Target: aspartate kinase from Burkholderiales.

Target sequence: MHEGTTNLRTLIASMSPVLNRERVACVNLALGEKAPDGIPGSAIIGTFREQEGLTVFVELGVAERFNLKISFRAAWITLLLRSDLSSAGLTAAFSGALGAVGISCNVVAATYHDHIFVPLEAADDAMGVLEQLQRDAASQNGMTLQ

Starting nanobody, numbered sequentially along the chain: QVQLQESGGGLVQAGGSLRLSCAASGYADGIIFMGWYRQAPGKEREFVAAISTDGDAFYADSVKGRFTISRDNAKNTVYLQMNSLKPEDTAVYYCAALHLEDSYIYFYWGQGTQVTVSS

Here is the predicted structure of the unmutated complex.
């Protein structure tokens, strides 16, 4: 019998990873570089300002159409579990599980959901790892045996 | 408290084969992945291969097609069959296990076994 507050195993069991259809390009706009006119705002997934310039996460097809200099290509995974129900332990768990099989990731804890970006070629393996983690957490959730 | 014991390392000529074993003991329920990392002198430890409880295998690009990981769930043991060995495969090979507990997730590591591939 587990105590009253939600534990890490329960959070993992409910994290519900979904692979987005959109493939992502990471583009670096150096200081003084301008993005081409005409990129739809809806294609921009996010931006991150650095001292060296602006990192832009944009739909891959759009990056290719506008001939942007792509630093890397990523798959975009969203955890359906709400971010305000998430915890630092959950991020460590799924990042650790991906790391256990050699998959690096970038994590964004947005307003509503956590988002995980993995190398595009690792998309299926990453989903498999996250789903396995969720299944293993769920299979032990109502029981403490040992 | 999970203990991991590697065996099967040794010296082999390039093009040869070795099979590593790693047996898990102690509180082994809750291991969700087992696998292998390696570390050559002066380099960072790097992922080699891992296998899930359901038998899904994952490989580093540098070993795909040459190495095969397998698992005997009844014995909590994983095996790494290493074929077509190259001098750059020379390293200490560490068994690793990812363990899920109620409140946290842990890596456990073995002591390592040396693999040396001569030209």
């Amino acid at each position: 019998m587990h105590e009253g507050t939600t534990n890490l195993r329960t959070l993992i069991a409910s994290m519900s990873p979904v692979l987005n259809r959109e493939r992502v390009a990471c583009v670096n706009l150096a200081l003084g570089e301008k993005a081409p006119d005409g990129i739809p705002g809806s294609a921009i997934i996010g931006t991150f300002r650095e001292q060296e310039g602006l990192t832009v996460f944009v739909e891959l097809g759009v990056a290719e159409r506008f001939n942007l200099k792509i630093s890397f290509r990523a798959a975009w995974i969203t955890l359906l579990l709400r971010s305000d129900l998430s915890s630092a332990g959950l991020t460590a768990a799924f990042s650790g599980a991906l790391g256990a099989v050699g998959i690096s990731c970038n994590v964004v804890a947005a307003t509503y959901h956590d988002h995980i970006f993995v190398p595009l070629e690792a998309a299926d393996d990453a989903m498999g790892v996250l789903e396995q983690l969720q299944r293993d957490a769920a299979s032990q959730n109502g029981m403490t045996l040992q | 408290q999970v203990q991991l014991q590697e065996s099967g390392g040794g010296l082999v000529q390039a093009g040869g084969s070795l099979r590593l074993s790693c047996a898990a003991s102690g509180y082994a329920d809750g291991i969700i992945f087992m696998g292998w990392y390696r570390q050559a002198p002066g380099k960072e430890r790097e992922f080699v291969a891992a296998i899930s409880t359901d038998g899904d295998a994952f490989y580093a690009d540098s070993v795909k097609g040459r190495f095969t990981i397998s698992r005997d769930n009844a014995k909590n043991t994983v095996y790494l069959q290493m074929n077509s060995l190259k001098p750059e495969d020379t390293a200490v090979y560490y068994c690793a296990a990812l363990h899920l507990e109620d409140s946290y997730i842990y890596f456990y590591w073995g002591q390592g076994t040396q693999v040396t591939v001569s030209s």

All structures and binding outcomes here are computed predictions, not experimental measurements.

## Step 1: Position 58

Problem: Is changing phenylalanine 58 to tyrosine, in the binder's CDR2 loop, predicted to harm or help the complex?

Solution: It is predicted to help. Both rings rest against target Val101, Asp125 and Val129, and binder Phe33 gains contact with target Ala100. The added hydroxyl makes no evident hydrogen bond to the target, so the contacts explain little of the gain. This variant becomes the reference, the best design so far, on which the next substitution is made.

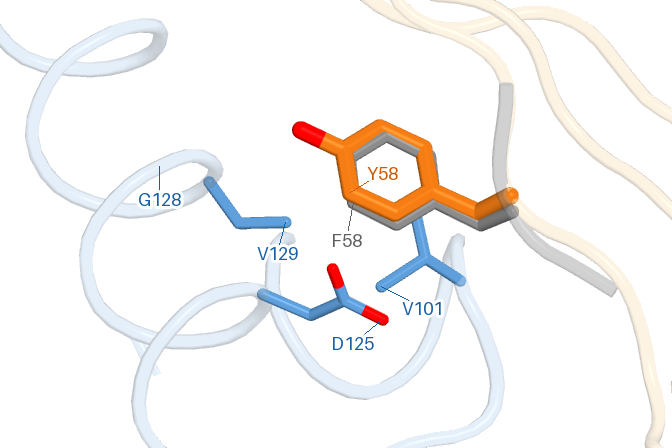
Phenylalanine 58 (old side chain, gray) to tyrosine (new, orange), with target Val101, Asp125 and Val129 (blue). Throughout, dashed lines are the polar contacts of just the one model drawn; the discussion ignores those that don't recur across predictions.

## Step 2: Positions 53 and 107

Problem: Is predicted complex formation favoured or disfavoured by threonine 53 to serine in CDR2, together with phenylalanine 107 to threonine in CDR3?

Solution: Favoured. Ser53 keeps the hydrogen bonds to target Gln132 and Asp136 but, lacking threonine's methyl group, stops pressing against Asp136. Thr107 gives up the ring's contact with target Ala100, while binder Ile32 reaches target Leu133. The lost contacts appear dispensable, though neither substitution can be credited alone. Both enter the reference.

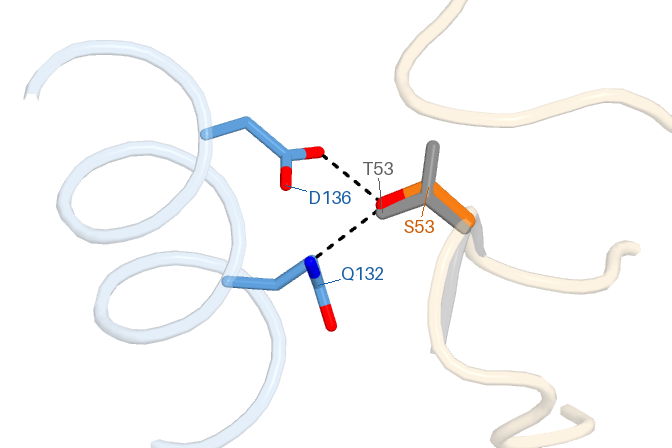
Threonine 53 to serine, with target Gln132 and Asp136.

## Step 3: Position 56

Problem: Suppose aspartate 56 to arginine is introduced in CDR2. What happens to predicted binding?

Solution: It stays about the same. Asp56 only grazes target Gln132 and Arg135, whereas the long, positive arginine forms a salt bridge with target Asp125 and a hydrogen bond to the backbone of Asp124. Losses elsewhere may offset this: binder Ala50 leaves target Val101, and binder Ser52 loses its hydrogen bond to target Gln132. The reference is unchanged.

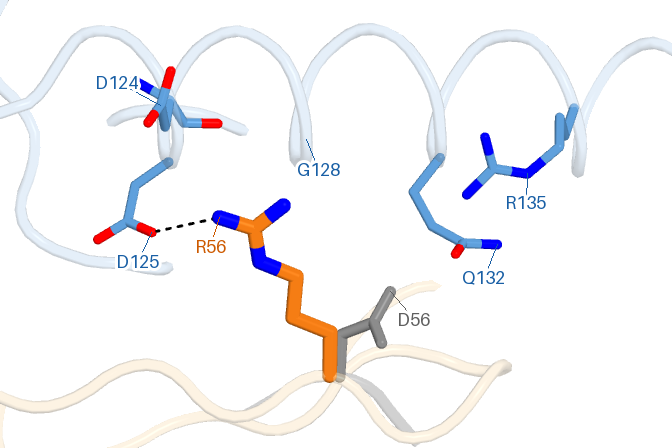
Aspartate 56 to arginine, with target Asp124, Asp125, Gln132 and Arg135.

## Step 4: Positions 52 and 105

Problem: Is serine 52 to threonine in CDR2, with isoleucine 105 to leucine in CDR3, harmful or helpful to the modelled complex?

Solution: Very harmful. Leu105 touches target Ala93 as isoleucine does, but Thr52 loses serine's hydrogen bond to target Gln132. Binder Ile32, Ala50 and Leu98 also lose nonpolar contacts, although Phe33 and Tyr37 make new interactions. Threonine's extra methyl may disturb the fit against the target helix, but its effect is not isolated. Neither substitution is kept.

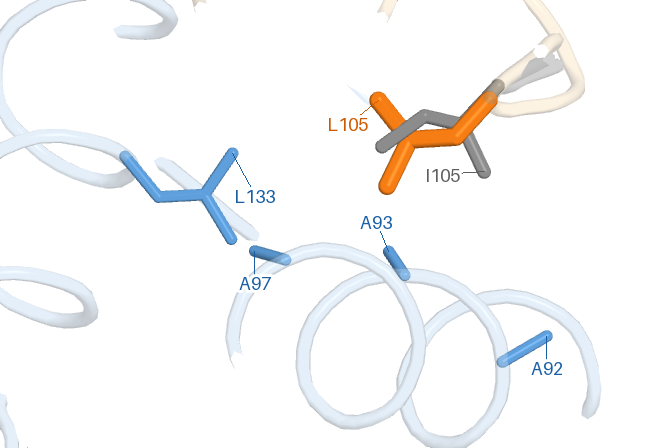
Isoleucine 105 to leucine, with target Ala92, Ala93, Ala97 and Leu133.

## Step 5: Positions 32 and 33

Problem: Do isoleucine 32 to valine and phenylalanine 33 to leucine, both in CDR1, favour or disfavour predicted complex formation?

Solution: They strongly disfavour it. Val32 stays on target Asp136 but loses Leu133. Phe33 spans target Val101, Val129 and Gln132, whereas leucine reaches only Ala97 and Val101. Binder Ser52 also loses its hydrogen bond to target Gln132. The smaller pair plausibly bridges the two helical stretches less well, and the reference stands.

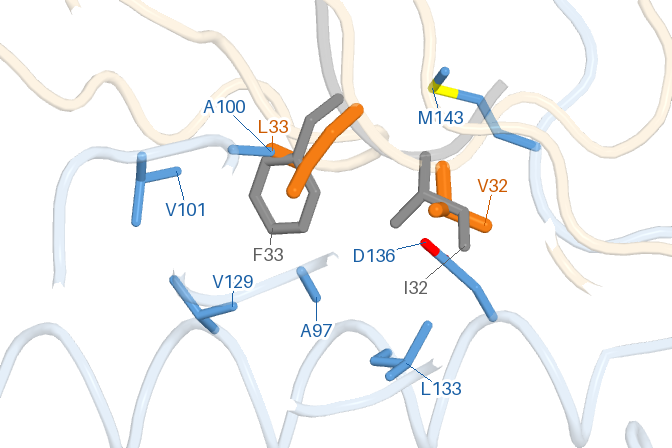
Isoleucine 32 to valine and phenylalanine 33 to leucine, with target Ala97, Val101, Val129, Leu133 and Asp136.

## Step 6: Positions 54, 58 and 103

Problem: CDR2 receives aspartate 54 to glutamate and tyrosine 58 to isoleucine, and CDR3 receives serine 103 to aspartate. What happens to predicted binding?

Solution: It falls sharply. The longer Glu54 retains the salt bridge with target Arg135 but loses the hydrogen bond to Gln132. Ile58 lacks the ring's reach to target Val129, while binder residue 103 remains peripheral. Either loss could matter, and none of these substitutions is kept.

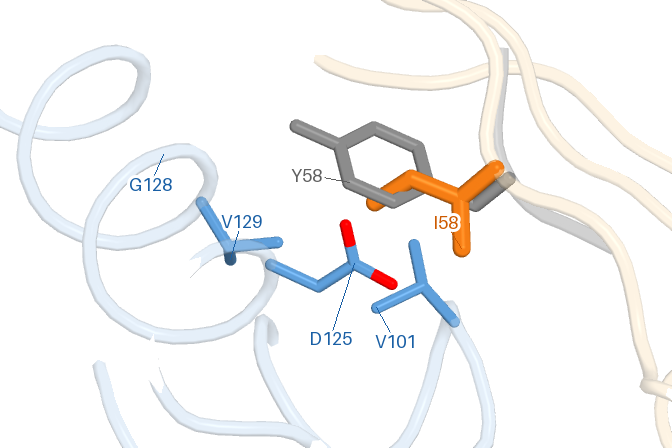
Tyrosine 58 to isoleucine, with target Val101, Asp125 and Val129.

## Step 7: Positions 54, 101 and 103

Problem: Is aspartate 54 to asparagine in CDR2, with glutamate 101 to arginine and serine 103 to lysine in CDR3, harmful or helpful to the predicted complex?

Solution: Severely harmful. The binder can no longer be placed reliably, so its new contacts are unknown. In the reference, Asp54 pairs with target Arg135, and Glu101 lies near target Arg9. Every substitution makes the binder more positive, so combined repulsion from these arginines is possible but conjectural. The variant is discarded.

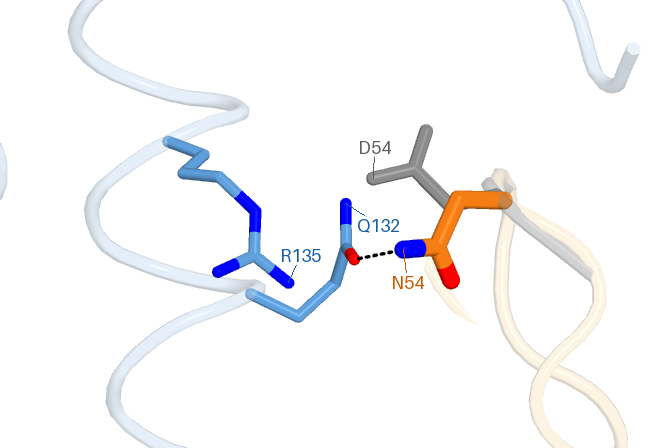
Aspartate 54 to asparagine, with target Gln132 and Arg135.

## Step 8: Positions 32, 54 and 56

Problem: Is predicted complex formation favoured or disfavoured by isoleucine 32 to valine in CDR1, plus aspartate 54 to glycine and aspartate 56 to arginine in CDR2?

Solution: Favoured. Val32 preserves contact with target Leu133 and Asp136. Gly54 gives up the salt bridge to target Arg135, but hydrogen bonds to Gln132 through its own backbone and removes a negative charge close to Asp136. Arg56 again engages target Asp124 and Asp125. Since arginine alone is neutral in step 3, the gain probably involves its companions, perhaps through reduced repulsion. All three enter the reference.

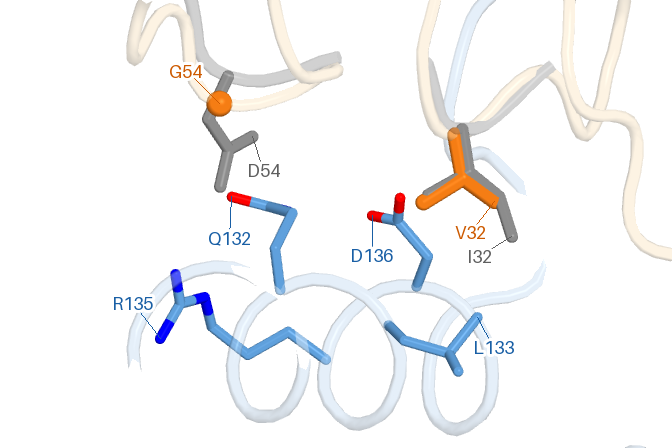
Isoleucine 32 to valine and aspartate 54 to glycine, with target Gln132, Leu133, Arg135 and Asp136.

## Step 9: Position 29

Problem: If aspartate 29 to glycine is introduced in CDR1, what happens to predicted binding?

Solution: It stays put. Asp29 skims target Gly142, Thr144 and Leu145, and glycine is just as loosely associated with Asn141 and Met143. This end of the target chain seems to offer little grip to either residue. The reference keeps aspartate.

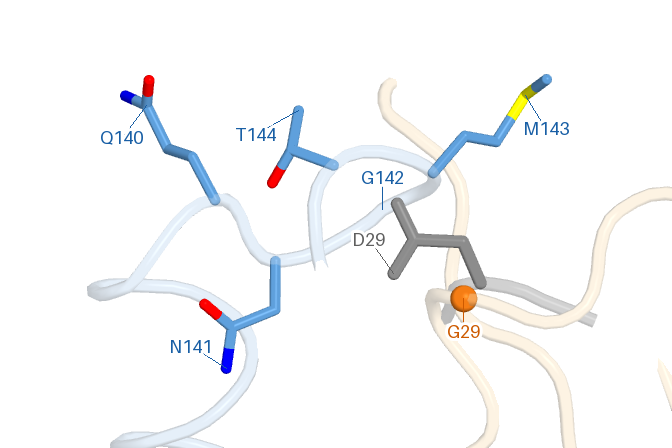
Aspartate 29 to glycine, with target Gln140 through Thr144.

## Step 10: Positions 101 and 106

Problem: Are glutamate 101 to serine and tyrosine 106 to aspartate, both in CDR3, harmful or helpful to the modelled complex?

Solution: Neither; they are roughly neutral. Binder residue 101 only brushes target Arg9 in either form, and residue 106 has no consistent target partner. That probably explains why such large chemical changes matter so little. Neither is carried forward.

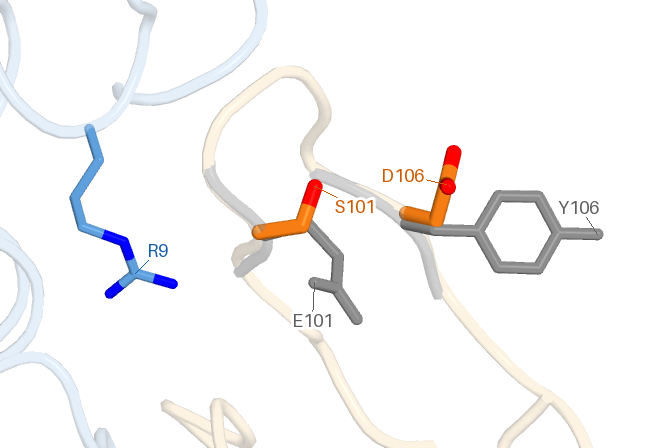
Glutamate 101 to serine and tyrosine 106 to aspartate, with target Arg9.

## Step 11: Position 102

Problem: Does aspartate 102 to glutamate in CDR3 favour or disfavour predicted complex formation?

Solution: Neither; formation is essentially unaffected. Both acids form a salt bridge with target Arg9 and backbone-to-backbone hydrogen bonds with Leu8 and Arg9. Glutamate adds a hydrogen bond to target Asn7, while binder Tyr37 loses one to the backbone of target Ala100. Either length apparently serves, and the reference retains aspartate.

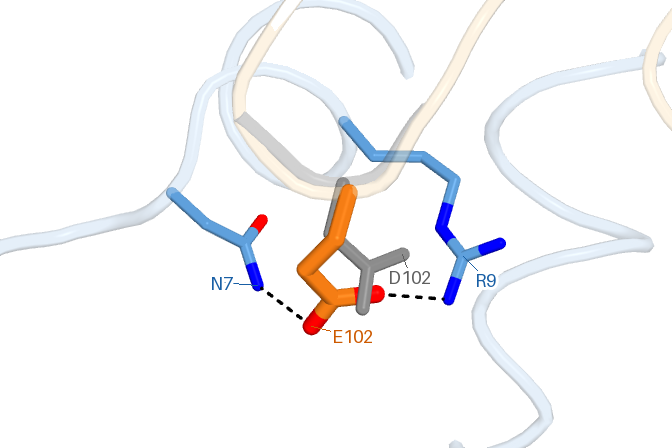
Aspartate 102 to glutamate, with target Asn7 and Arg9.

## Step 12: Position 103

Problem: Suppose CDR3 receives serine 103 to aspartate on its own. What happens to predicted binding?

Solution: It hardly moves. Both side chains make only glancing contact with target Asn7 and Leu8, so the new charge has no evident partner. This suggests that the CDR2 substitutions cause the decline in step 6. The reference is unchanged.

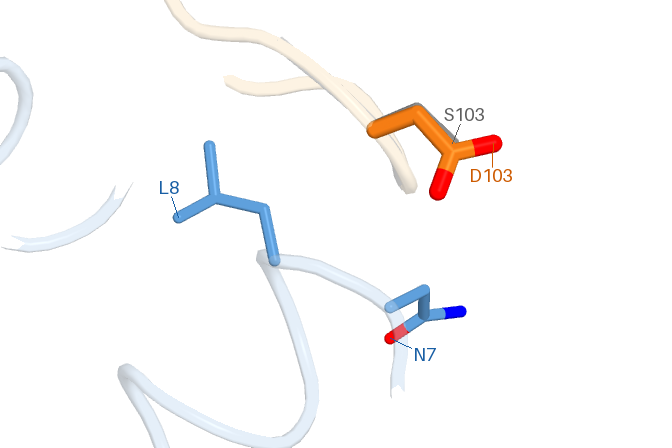
Serine 103 to aspartate, with target Asn7 and Leu8.

## Step 13: Position 98

Problem: Is leucine 98 to aspartate in CDR3 harmful or helpful to the predicted complex?

Solution: Very harmful. Leu98 lies against target Ala97 and Ala100, and with aspartate no dependable binding arrangement emerges. Alanine methyl groups cannot replace the water around a carboxylate, so burying a charge on this helix is probably costly. Leucine stays.

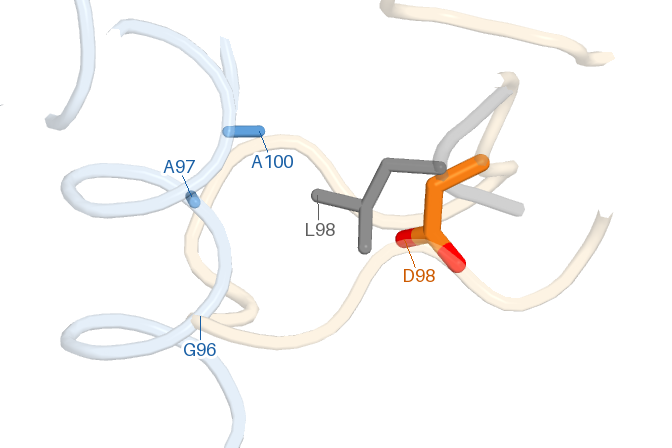
Leucine 98 to aspartate, with the variant overlaid on the reference pose beside target Gly96, Ala97 and Ala100.

## Step 14: Position 54

Problem: Is predicted complex formation favoured or disfavoured by glycine 54 to arginine in CDR2?

Solution: Strongly disfavoured. Arginine touches target Gln132 but loses glycine's backbone hydrogen bond to it, and brings a positive charge up against target Arg135. Binder Tyr37 also loses its bond to target Ala100. Repulsion and reduced backbone freedom are plausible causes. The reference keeps glycine.

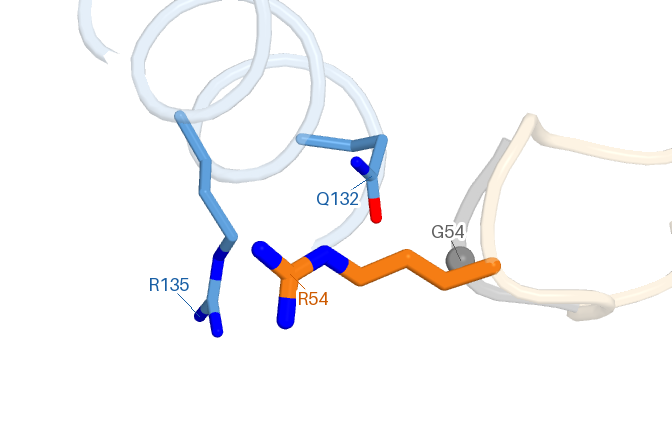
Glycine 54 to arginine, with target Gln132 and Arg135.

## Step 15: Position 103

Problem: What happens to predicted binding when serine 103 to asparagine is introduced in CDR3?

Solution: It stays about level. Like serine and aspartate, asparagine scarcely reaches target Asn7 and Leu8, and its amide gains no hydrogen bond to them. The position seems indifferent among these small polar residues, and serine remains.

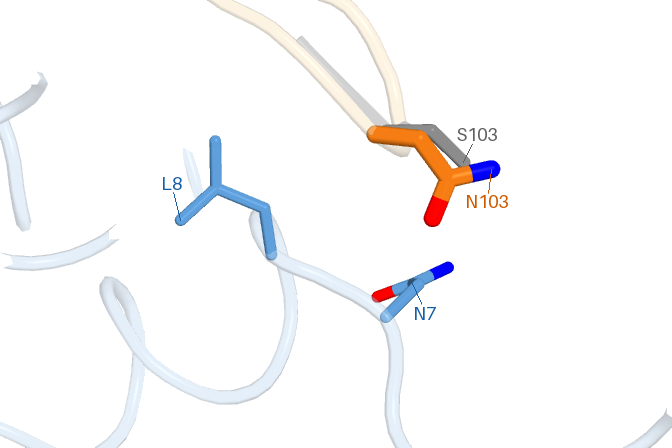
Serine 103 to asparagine, with target Asn7 and Leu8.

## Step 16: Positions 58 and 105

Problem: Is tyrosine 58 to phenylalanine in CDR2, with isoleucine 105 to leucine in CDR3, harmful or helpful to the modelled complex?

Solution: Harmful. Phe58 keeps tyrosine's partners, and Leu105 touches target Leu133 as well as Ala93. However, the binder shifts, and its Leu100 loses contact with target Ile12. The result agrees with the preference for tyrosine in step 1, although this pair does not isolate it. Neither substitution is kept.

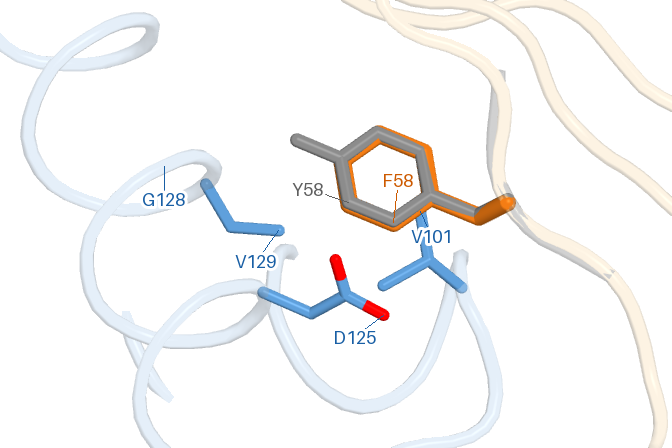
Tyrosine 58 to phenylalanine, with target Val101, Asp125 and Val129.

## Step 17: Positions 103 and 105

Problem: Do serine 103 to aspartate and isoleucine 105 to leucine, both in CDR3, favour or disfavour predicted complex formation?

Solution: Neither; formation is little changed. Asp103 remains at the fringe and Leu105 keeps the contact with target Ala93, though binder Leu100 again leaves target Ile12. Leucine's tolerance here points toward Thr52 in step 4 and Phe58 in step 16 as the likelier liabilities. The reference stands.

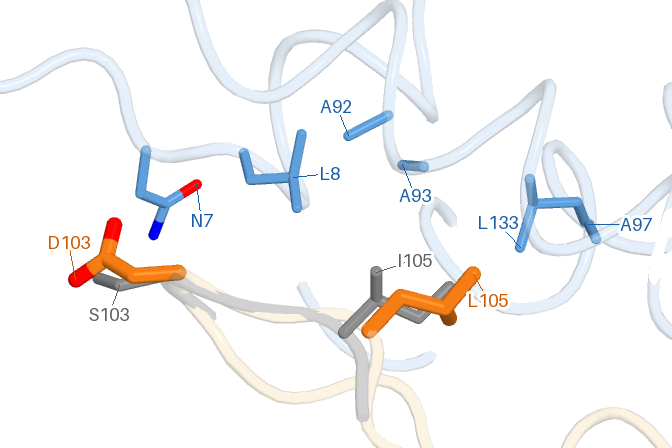
Serine 103 to aspartate and isoleucine 105 to leucine, with target Asn7, Leu8, Ala93 and Leu133.

## What the target wants

The best design overall comes from step 8. It carries Val32, Ser53, Gly54, Arg56, Tyr58 and Thr107, and is predicted to bind far better than the starting nanobody, with a confidently modelled interface.

Final sequence: QVQLQESGGGLVQAGGSLRLSCAASGYADGIVFMGWYRQAPGKEREFVAAISSGGRAYYADSVKGRFTISRDNAKNTVYLQMNSLKPEDTAVYYCAALHLEDSYIYTYWGQGTQVTVSS

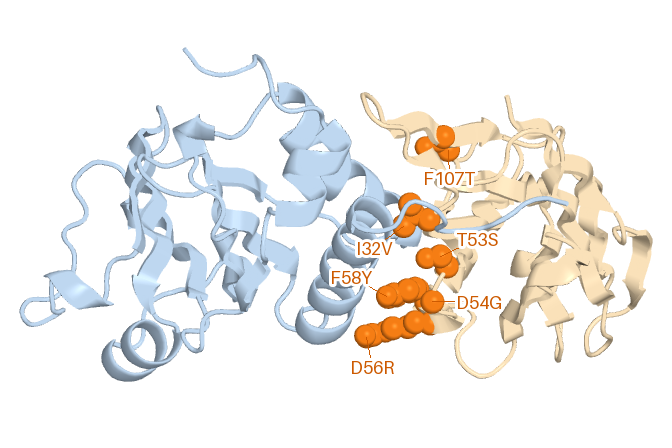
The final complex, with the target pale blue, the binder pale orange and side chains that differ from the start as orange spheres.

The predictions favour nonpolar cover for target Ala97, Ala100, Val101 and Val129, supplied by binder Leu98 and the rings of Phe33, Phe47 and Tyr58. Tyrosine is preferred to phenylalanine at 58. Framework Tyr37 adds hydrogen bonds to the target backbone, though neither it nor Phe47 is tested by substitution.

Around target Gln132 and Asp136, they favour small CDR2 residues that preserve hydrogen bonding, with Ser52, Ser53 and Gly54 in the best combination. Binder Arg56 complements target Asp125 but brings no predicted gain alone. In CDR3, Leu100 and either acid at 102 hold the target around Arg9, while binder positions 29, 103 and 106 appear to contribute little.

The predictions argue most directly against aspartate at binder position 98 and arginine at 54. On the less certain evidence of combined substitutions, they also discourage threonine at 52, replacing the rings at 33 or 58 with aliphatic side chains, and making positions 54, 101 and 103 more positive together.